# Reading a nanobody interface with FeoC, mutation by mutation

A leucine near the N terminus of FeoC, a probable [Fe-S]-dependent transcriptional repressor from Gammaproteobacteria, sat at the heart of the site targeted here. Around it lay a largely helical surface rich in methionine, and against that surface sat a 119-residue nanobody. All structures and binding outcomes described here were computed, and none was measured.

Target sequence: MASLIQVRDLLALRGRMEAAQISQTLNTPQPMINAMLQQLESMGKAVRIQEEPDGCLSGSCKSCPEGKACLREWWALR

Starting nanobody: QLQLQESGPGLVKPSETLSLTCTVSGGPVSSANTSWGWIRQPPGKGLEWIGHIFDSGRTYYEPSLENRVTISVDTSKNQFSLKLSSVTAADTAVYYCARINFLTISEHRGQGTLVTVSS

Predicted structure:
Amino acid sequence: MASLIQVRDLLALRGRMEAAQISQTLNTPQPMINAMLQQLESMGKAVRIQEEPDGCLSGSCKSCPEGKACLREWWALR
Amino acid sequence: QLQLQESGPGLVKPSETLSLTCTVSGGPVSSANTSWGWIRQPPGKGLEWIGHIFDSGRTYYEPSLENRVTISVDTSKNQFSLKLSSVTAADTAVYYCARINFLTISEHRGQGTLVTVSS
């Protein structure tokens, strides 16, 4: 069973992770992971980081095929 | 100090609604930065989350159960509850109520209660 302690410890160890990665690592449904992360965010204990994939940084991000989905959303402890 | 105690029928007939109550002592069910939830463990399987209700009133349910599950809070009795409709033998499990405290990063879980779905 995944716990809030495991989510906190995993982010502390890895620095940042996508919610799907946390979900897979802890074998816990992503809606539950999202709910925990959103609660931590509202308390200022976690932050969302939006970042372009490496390929988009080469100056082509305006025209990426996945333009609107080009950004990756990471979570980290604050 | 904090204690969670599950209560409800141990035997439920197929197609009926499983209804459990968790009585909370040692702290109010209305506590800020807290979620209250239900977990189950079917025989021979691991623990699985059923869902949570947060201090905001927002609920999150396991997608495979979403259409059959309701979690609610009764602040006057300091309780929260689970209703799982249209049960089958697959819903036989030990059911646990739980609290997640987001301020202290801690979790508490009751002792569990076996619910058997059988004719």

Numbering runs sequentially along each chain, without an antibody scheme, and residues belong to the nanobody unless labelled as the target's. At the start, CDR3 covered target L4 and its neighbours, CDR1 reached target M43, and CDR2 lay along the helix carrying target M32 and A35. Framework residues met the target's N terminus. Each candidate was built on the best design so far, called the baseline, and compared with it.

## Candidate 1: N33F, F54V and F102P

N33 in CDR1 had touched target M43, F54 in CDR2 had rested on target A35 and Q39, and F102 in CDR3 had spanned target L4, M36, Q39, L40 and M43. With all three replaced, the candidate was predicted to bind far more weakly, and it could not be placed reliably on FeoC. Proline removes the aromatic ring and constrains the backbone, a plausible cause, but the mutations' effects could not be separated.

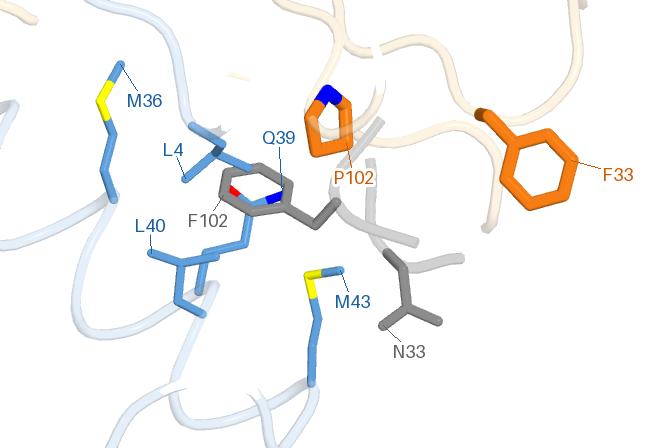
F102P and N33F are shown with target L4, M36, Q39, L40 and M43, with old side chains gray, new ones orange and target residues blue. The close-ups each come from a single predicted structure, whose polar contacts are dashed; only those that persist from model to model count as bonds in the text.

## Candidate 2: N33D, F54L and I105L

N33 and F54, which met target M43, A35 and Q39, changed again, now alongside I105, a CDR3 residue lying against target L4, I5 and R8. Predicted affinity fell sharply. No dependable binding geometry emerged, so the added charge, the lost ring and the reshaped aliphatic side chain all remained possible causes.

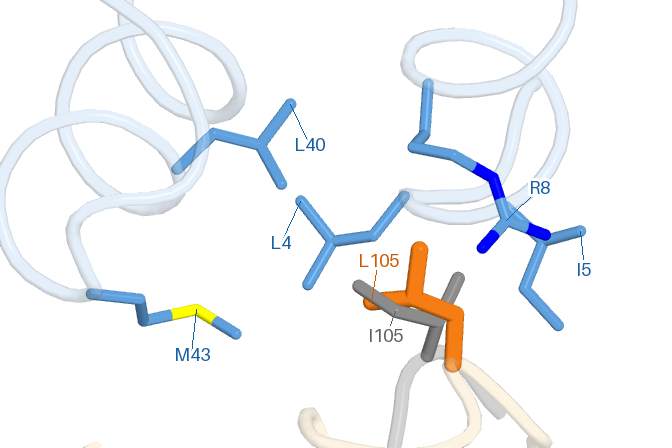
I105L is shown with target L4, I5, R8, L40 and M43.

## Candidate 3: N101L

N101 in CDR3 had only grazed target L4. Leucine there was predicted to bind much worse, leaving the arrangement of the complex uncertain. So faint a contact did not explain the loss, which may have come from a change in the shape of the loop.

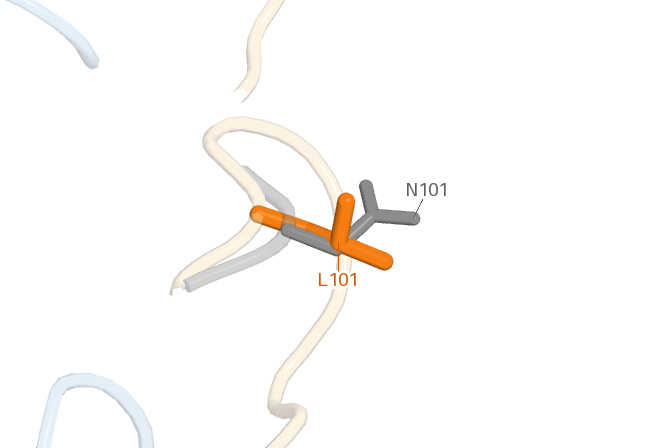
N101L is laid onto the baseline pose, with no target residue near enough to draw.

## Candidate 4: N33S

Serine shortened the side chain that had leaned on target M43. This candidate was predicted to bind more weakly, and its contacts could not be assigned with confidence. Both residues are polar, so asparagine's extra reach or its amide group may have mattered.

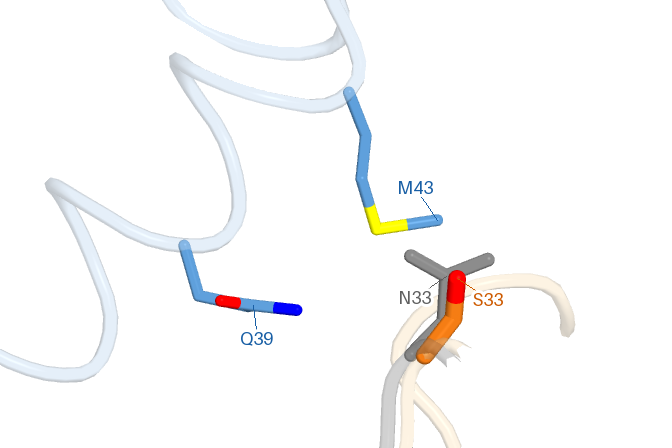
N33S is shown beside target Q39 and M43.

## Candidate 5: I105L

I105, in contact with target L4, I5 and R8, was exchanged for its isomer, this time alone. Predicted affinity fell steeply, and the nanobody had no well-defined placement. Leucine is similarly hydrophobic but branches one carbon farther from the backbone, suggesting that shape mattered here. This mutation could have sufficed to sink candidate 2.

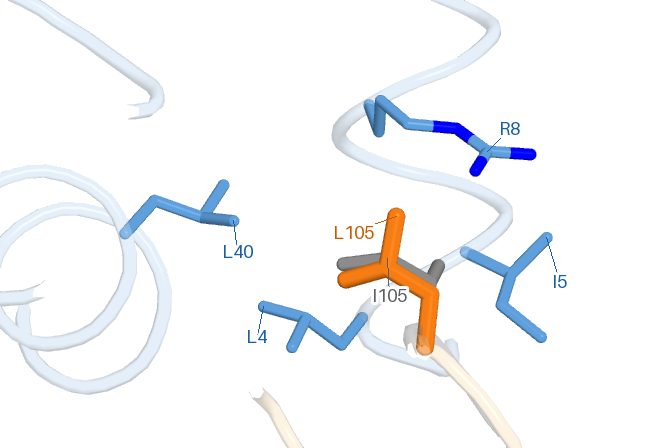
I105L is shown with target L4, I5, R8 and L40.

## Candidate 6: I105S

A small polar residue took the place of the same isoleucine beside target L4, I5 and R8. The result was predicted to bind far worse, and the starting design remained the baseline. There was no trustworthy complex to inspect, but serine probably left nonpolar target surface uncovered.

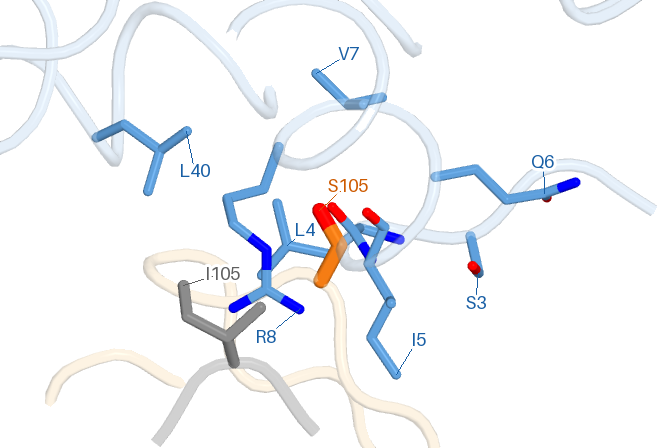
I105S is laid onto the baseline pose beside target S3 through R8 and L40.

## Candidate 7: L103E

L103 in CDR3 had rested against target M43. With glutamate there, the nanobody was predicted to bind far more tightly, and it became the baseline.

E103 kept the contact with target M43, and its backbone formed a hydrogen bond to target K45, while Y60 lost its hydrogen bond to target Q38. Glutamate's methylene groups can still lie against a methionine, and its negative charge plausibly suited the nearby lysine. That attraction was only an inference, since the modelled bond came from the main chain.

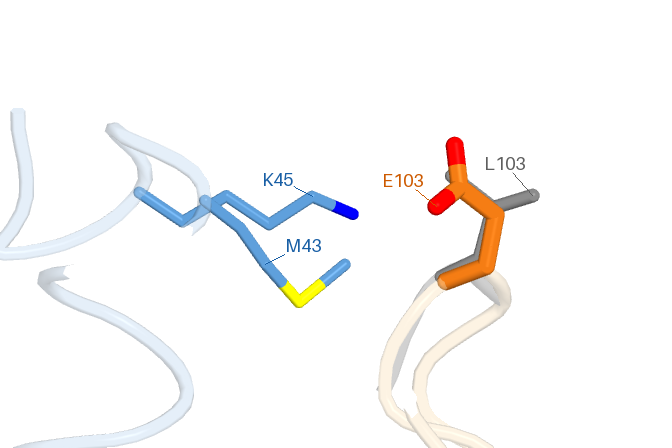
L103E is shown with target M43 and K45.

## Candidate 8: N101V

On the baseline carrying E103, valine replaced the asparagine that had brushed target L4. Predicted affinity rose, and the mutation was carried forward.

V101 itself still scarcely reached the target. Elsewhere, F54 gained contact with target M36, D55 formed a hydrogen bond to target Q39, and W49 traded target M32 for S3. The effect therefore looked indirect: compact, β-branched valine may have adjusted the loop in a way that the longer leucine could not.

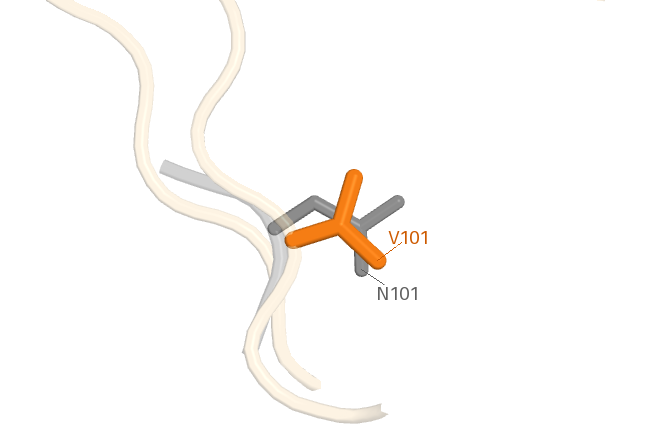
N101V is shown, with no target residue close enough to draw.

## Candidate 9: I105S

In the updated baseline, I105 touched target L40 as well as L4, I5 and R8. Serine was again predicted to bind much more weakly, without a credible docked structure. The mutations at 101 and 103 had apparently not relieved the need for hydrophobic bulk here.

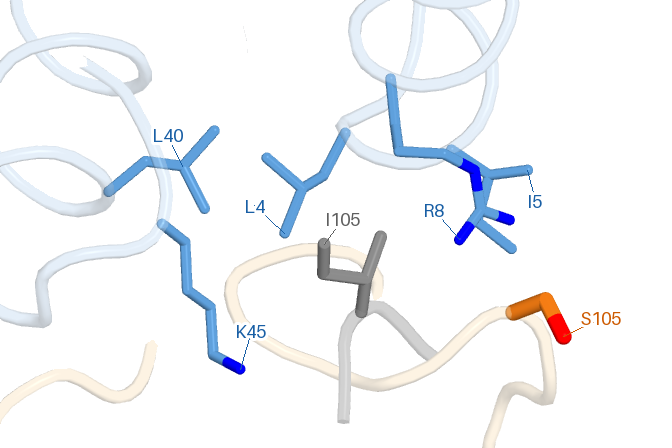
I105S is laid onto the baseline pose with target L4, I5, R8, L40 and K45.

## Candidate 10: I105D

Aspartate put a negative charge where isoleucine had met target L4, I5, R8 and L40. Predicted affinity fell a long way, and the binding mode was unresolved. Although target R8 offered an opposite charge, the cost of stripping water from a carboxylate among aliphatic side chains probably outweighed any attraction.

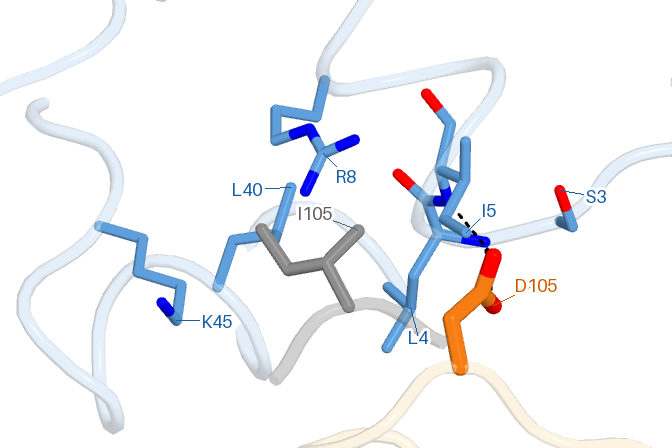
I105D is shown with target S3, L4, I5, R8, L40 and K45.

## Candidate 11: T34V, I100F and V101N

T34 in CDR1 had made no consistent target contact, I100 in CDR3 had pressed on target L4, and V101, now returned to asparagine, had only skimmed that leucine. The combination was predicted to bind better and became the baseline.

F100 reached across target A2, S3, L4, M32 and M36, whereas V34 stayed off the interface and N101 remained marginal. I39 and L47 gained contact with target M1, and W49 shifted from target S3 to A2. Hydrogen bonds from D55 to target Q39 and from E62 to the backbone of target M1 disappeared. Aromatic rings pack well against methionine, making F100 an appealing explanation, but no candidate tested I100F alone.

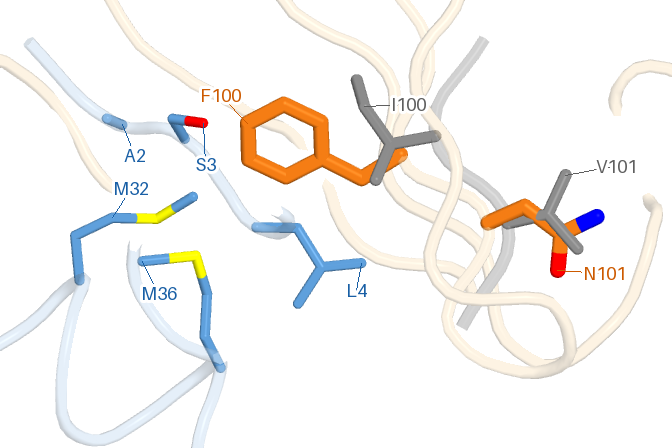
I100F and V101N are shown with target A2, S3, L4, M32 and M36.

## Candidate 12: F100Y, E103F and E107Y

F100 had bridged the target's N terminus and its M32 and M36, while E103 had met target M43 and K45. E107 in CDR3 had hydrogen-bonded to target S3 and the backbone of target L4 and I5. This candidate was predicted to bind far worse and yielded no reliable contacts. A carboxylate suits the exposed backbone amides at the start of a helix, so losing E107 may have been costly, though either other mutation could have contributed.

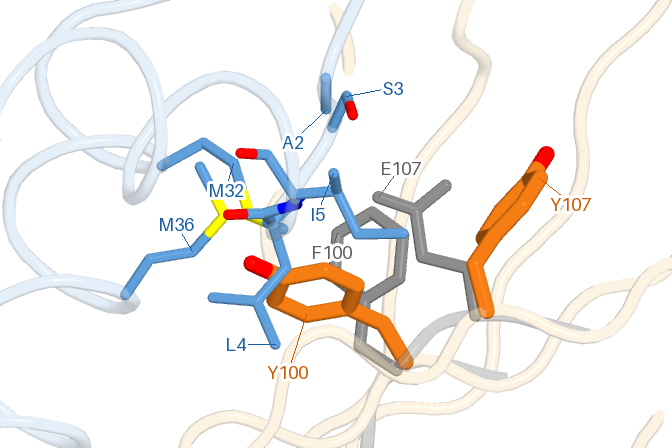
F100Y and E107Y are laid onto the baseline pose with target A2 through I5, M32 and M36.

## Candidate 13: H52Q

H52 in CDR2 had lain against target M32. With glutamine, predicted affinity fell substantially. Q52 hardly reached that methionine, and F54 lost it too. W49 and Y60 lost target A2 and P31, respectively, although F102 gained target M43 and I105 gained target I5. The flat histidine ring may have supported neighbouring aromatic residues better than a flexible amide could.

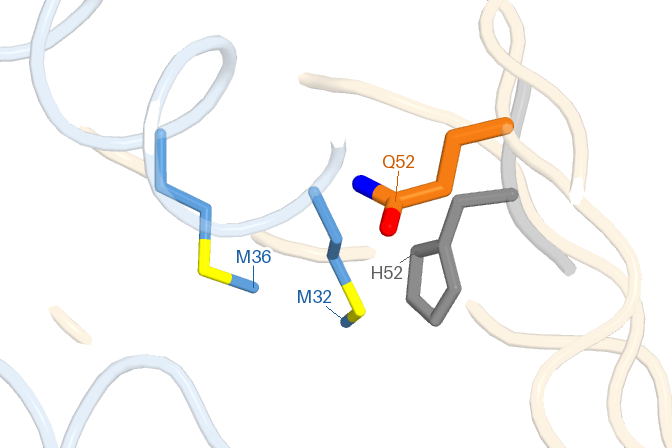
H52Q is shown with target M32 and M36.

## Candidate 14: F100K

Lysine replaced the ring nestled among target A2, S3, L4, M32 and M36. The nanobody was predicted to bind far more weakly, and its position on FeoC became uncertain. This mostly nonpolar patch probably offered little compensation for burying a charge.

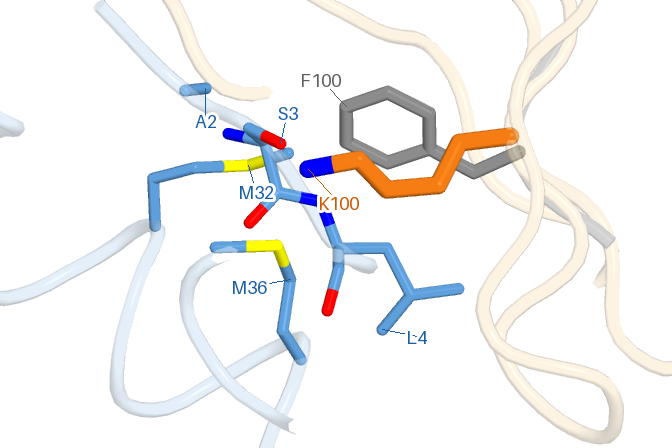
F100K is laid onto the baseline pose with target A2, S3, L4, M32 and M36.

## Candidate 15: F100D, E103D and I105Y

F100 had filled the space by target L4, M32 and M36, E103 had engaged target M43 and K45, and I105 had touched target L4, R8 and L40. The triple mutant was predicted to bind much worse.

D100 made only glancing contact with target L4 and M36. D103 preserved glutamate's contacts, and Y105 kept isoleucine's while adding target K45. F102 gained target M43 and a backbone hydrogen bond to target K45, but W49, F54 and Y60 each lost some packing. Removing the ring at 100 was a likely contributor, although this combination could not establish its share.

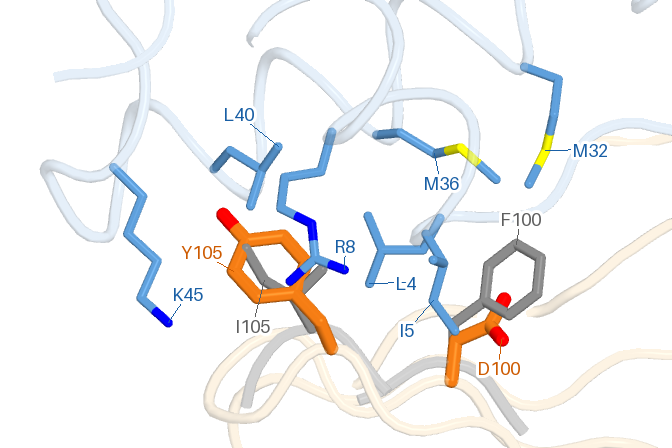
I105Y and F100D are shown with target L4, I5, R8, M32, M36, L40 and K45.

## Candidate 16: F100R

Arginine was substituted for the phenylalanine between the target's N-terminal residues and its M32 and M36. Predicted affinity fell heavily, with no convincing model of the complex. Arginine's tip is flat but charged and strongly hydrated, so it presumably faced the same difficulty as lysine.

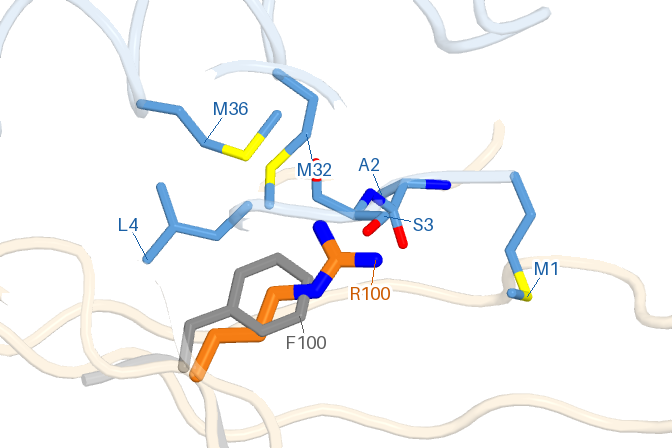
F100R is laid onto the baseline pose with target M1 through L4, M32 and M36.

## Candidate 17: S106R

S106 in CDR3 had lightly brushed target L4 and I5. The arginine variant was predicted to bind far worse. R106 only grazed target L4, while Y60 lost target M32 and F100 lost target A2. F102 and I105 gained target M43 and I5, respectively. These mixed shifts did not clearly explain so large a loss.

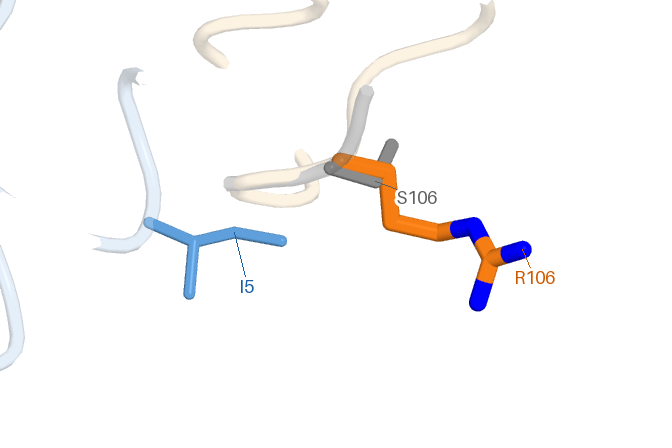
S106R is shown beside target I5.

## The resulting design

Candidate 11 was the best overall. It differed from the start by T34V, I100F and L103E, had a confidently modelled interface, and was predicted to bind far more tightly than the starting nanobody.

Final nanobody: QLQLQESGPGLVKPSETLSLTCTVSGGPVSSANVSWGWIRQPPGKGLEWIGHIFDSGRTYYEPSLENRVTISVDTSKNQFSLKLSSVTAADTAVYYCARFNFETISEHRGQGTLVTVSS

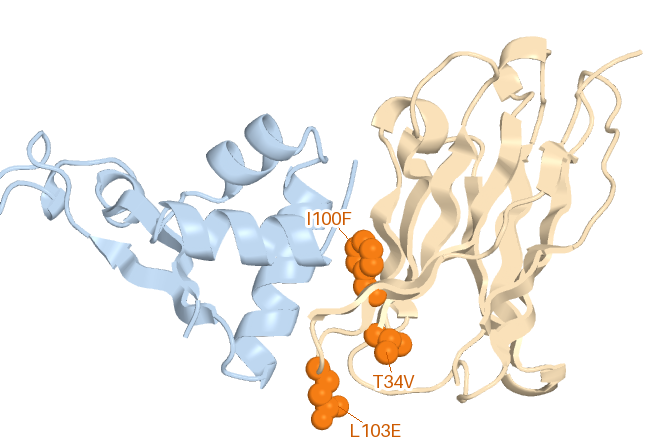
The whole final complex is shown with the target pale blue, the nanobody pale orange and side chains that differ from the start as orange spheres.

## What FeoC wanted from a binder

The predictions favored a hydrophobic CDR3 surface around target L4: phenylalanine at 100 reaching target M32 and M36, phenylalanine at 102 against target M36 and L40, and isoleucine at 105, where even leucine fared poorly. H52, with W49, F54 and Y60, surrounded target M32, while framework I39 and L47 covered target M1.

At the edges, the favored residues were polar: asparagine at 33 by target Q39 and M43, glutamate at 103 near target K45, and glutamate at 107 against the start of the target's first helix. F54, F102 and E107 were changed only in combinations, so their individual importance was less certain.

The predictions argued against positive charge at 100, and probably negative charge too, as well as small polar or acidic residues at 105, glutamine at 52 and serine at 33. They also disfavored leucine at 101 and arginine at 106, positions that mattered despite scarcely touching FeoC.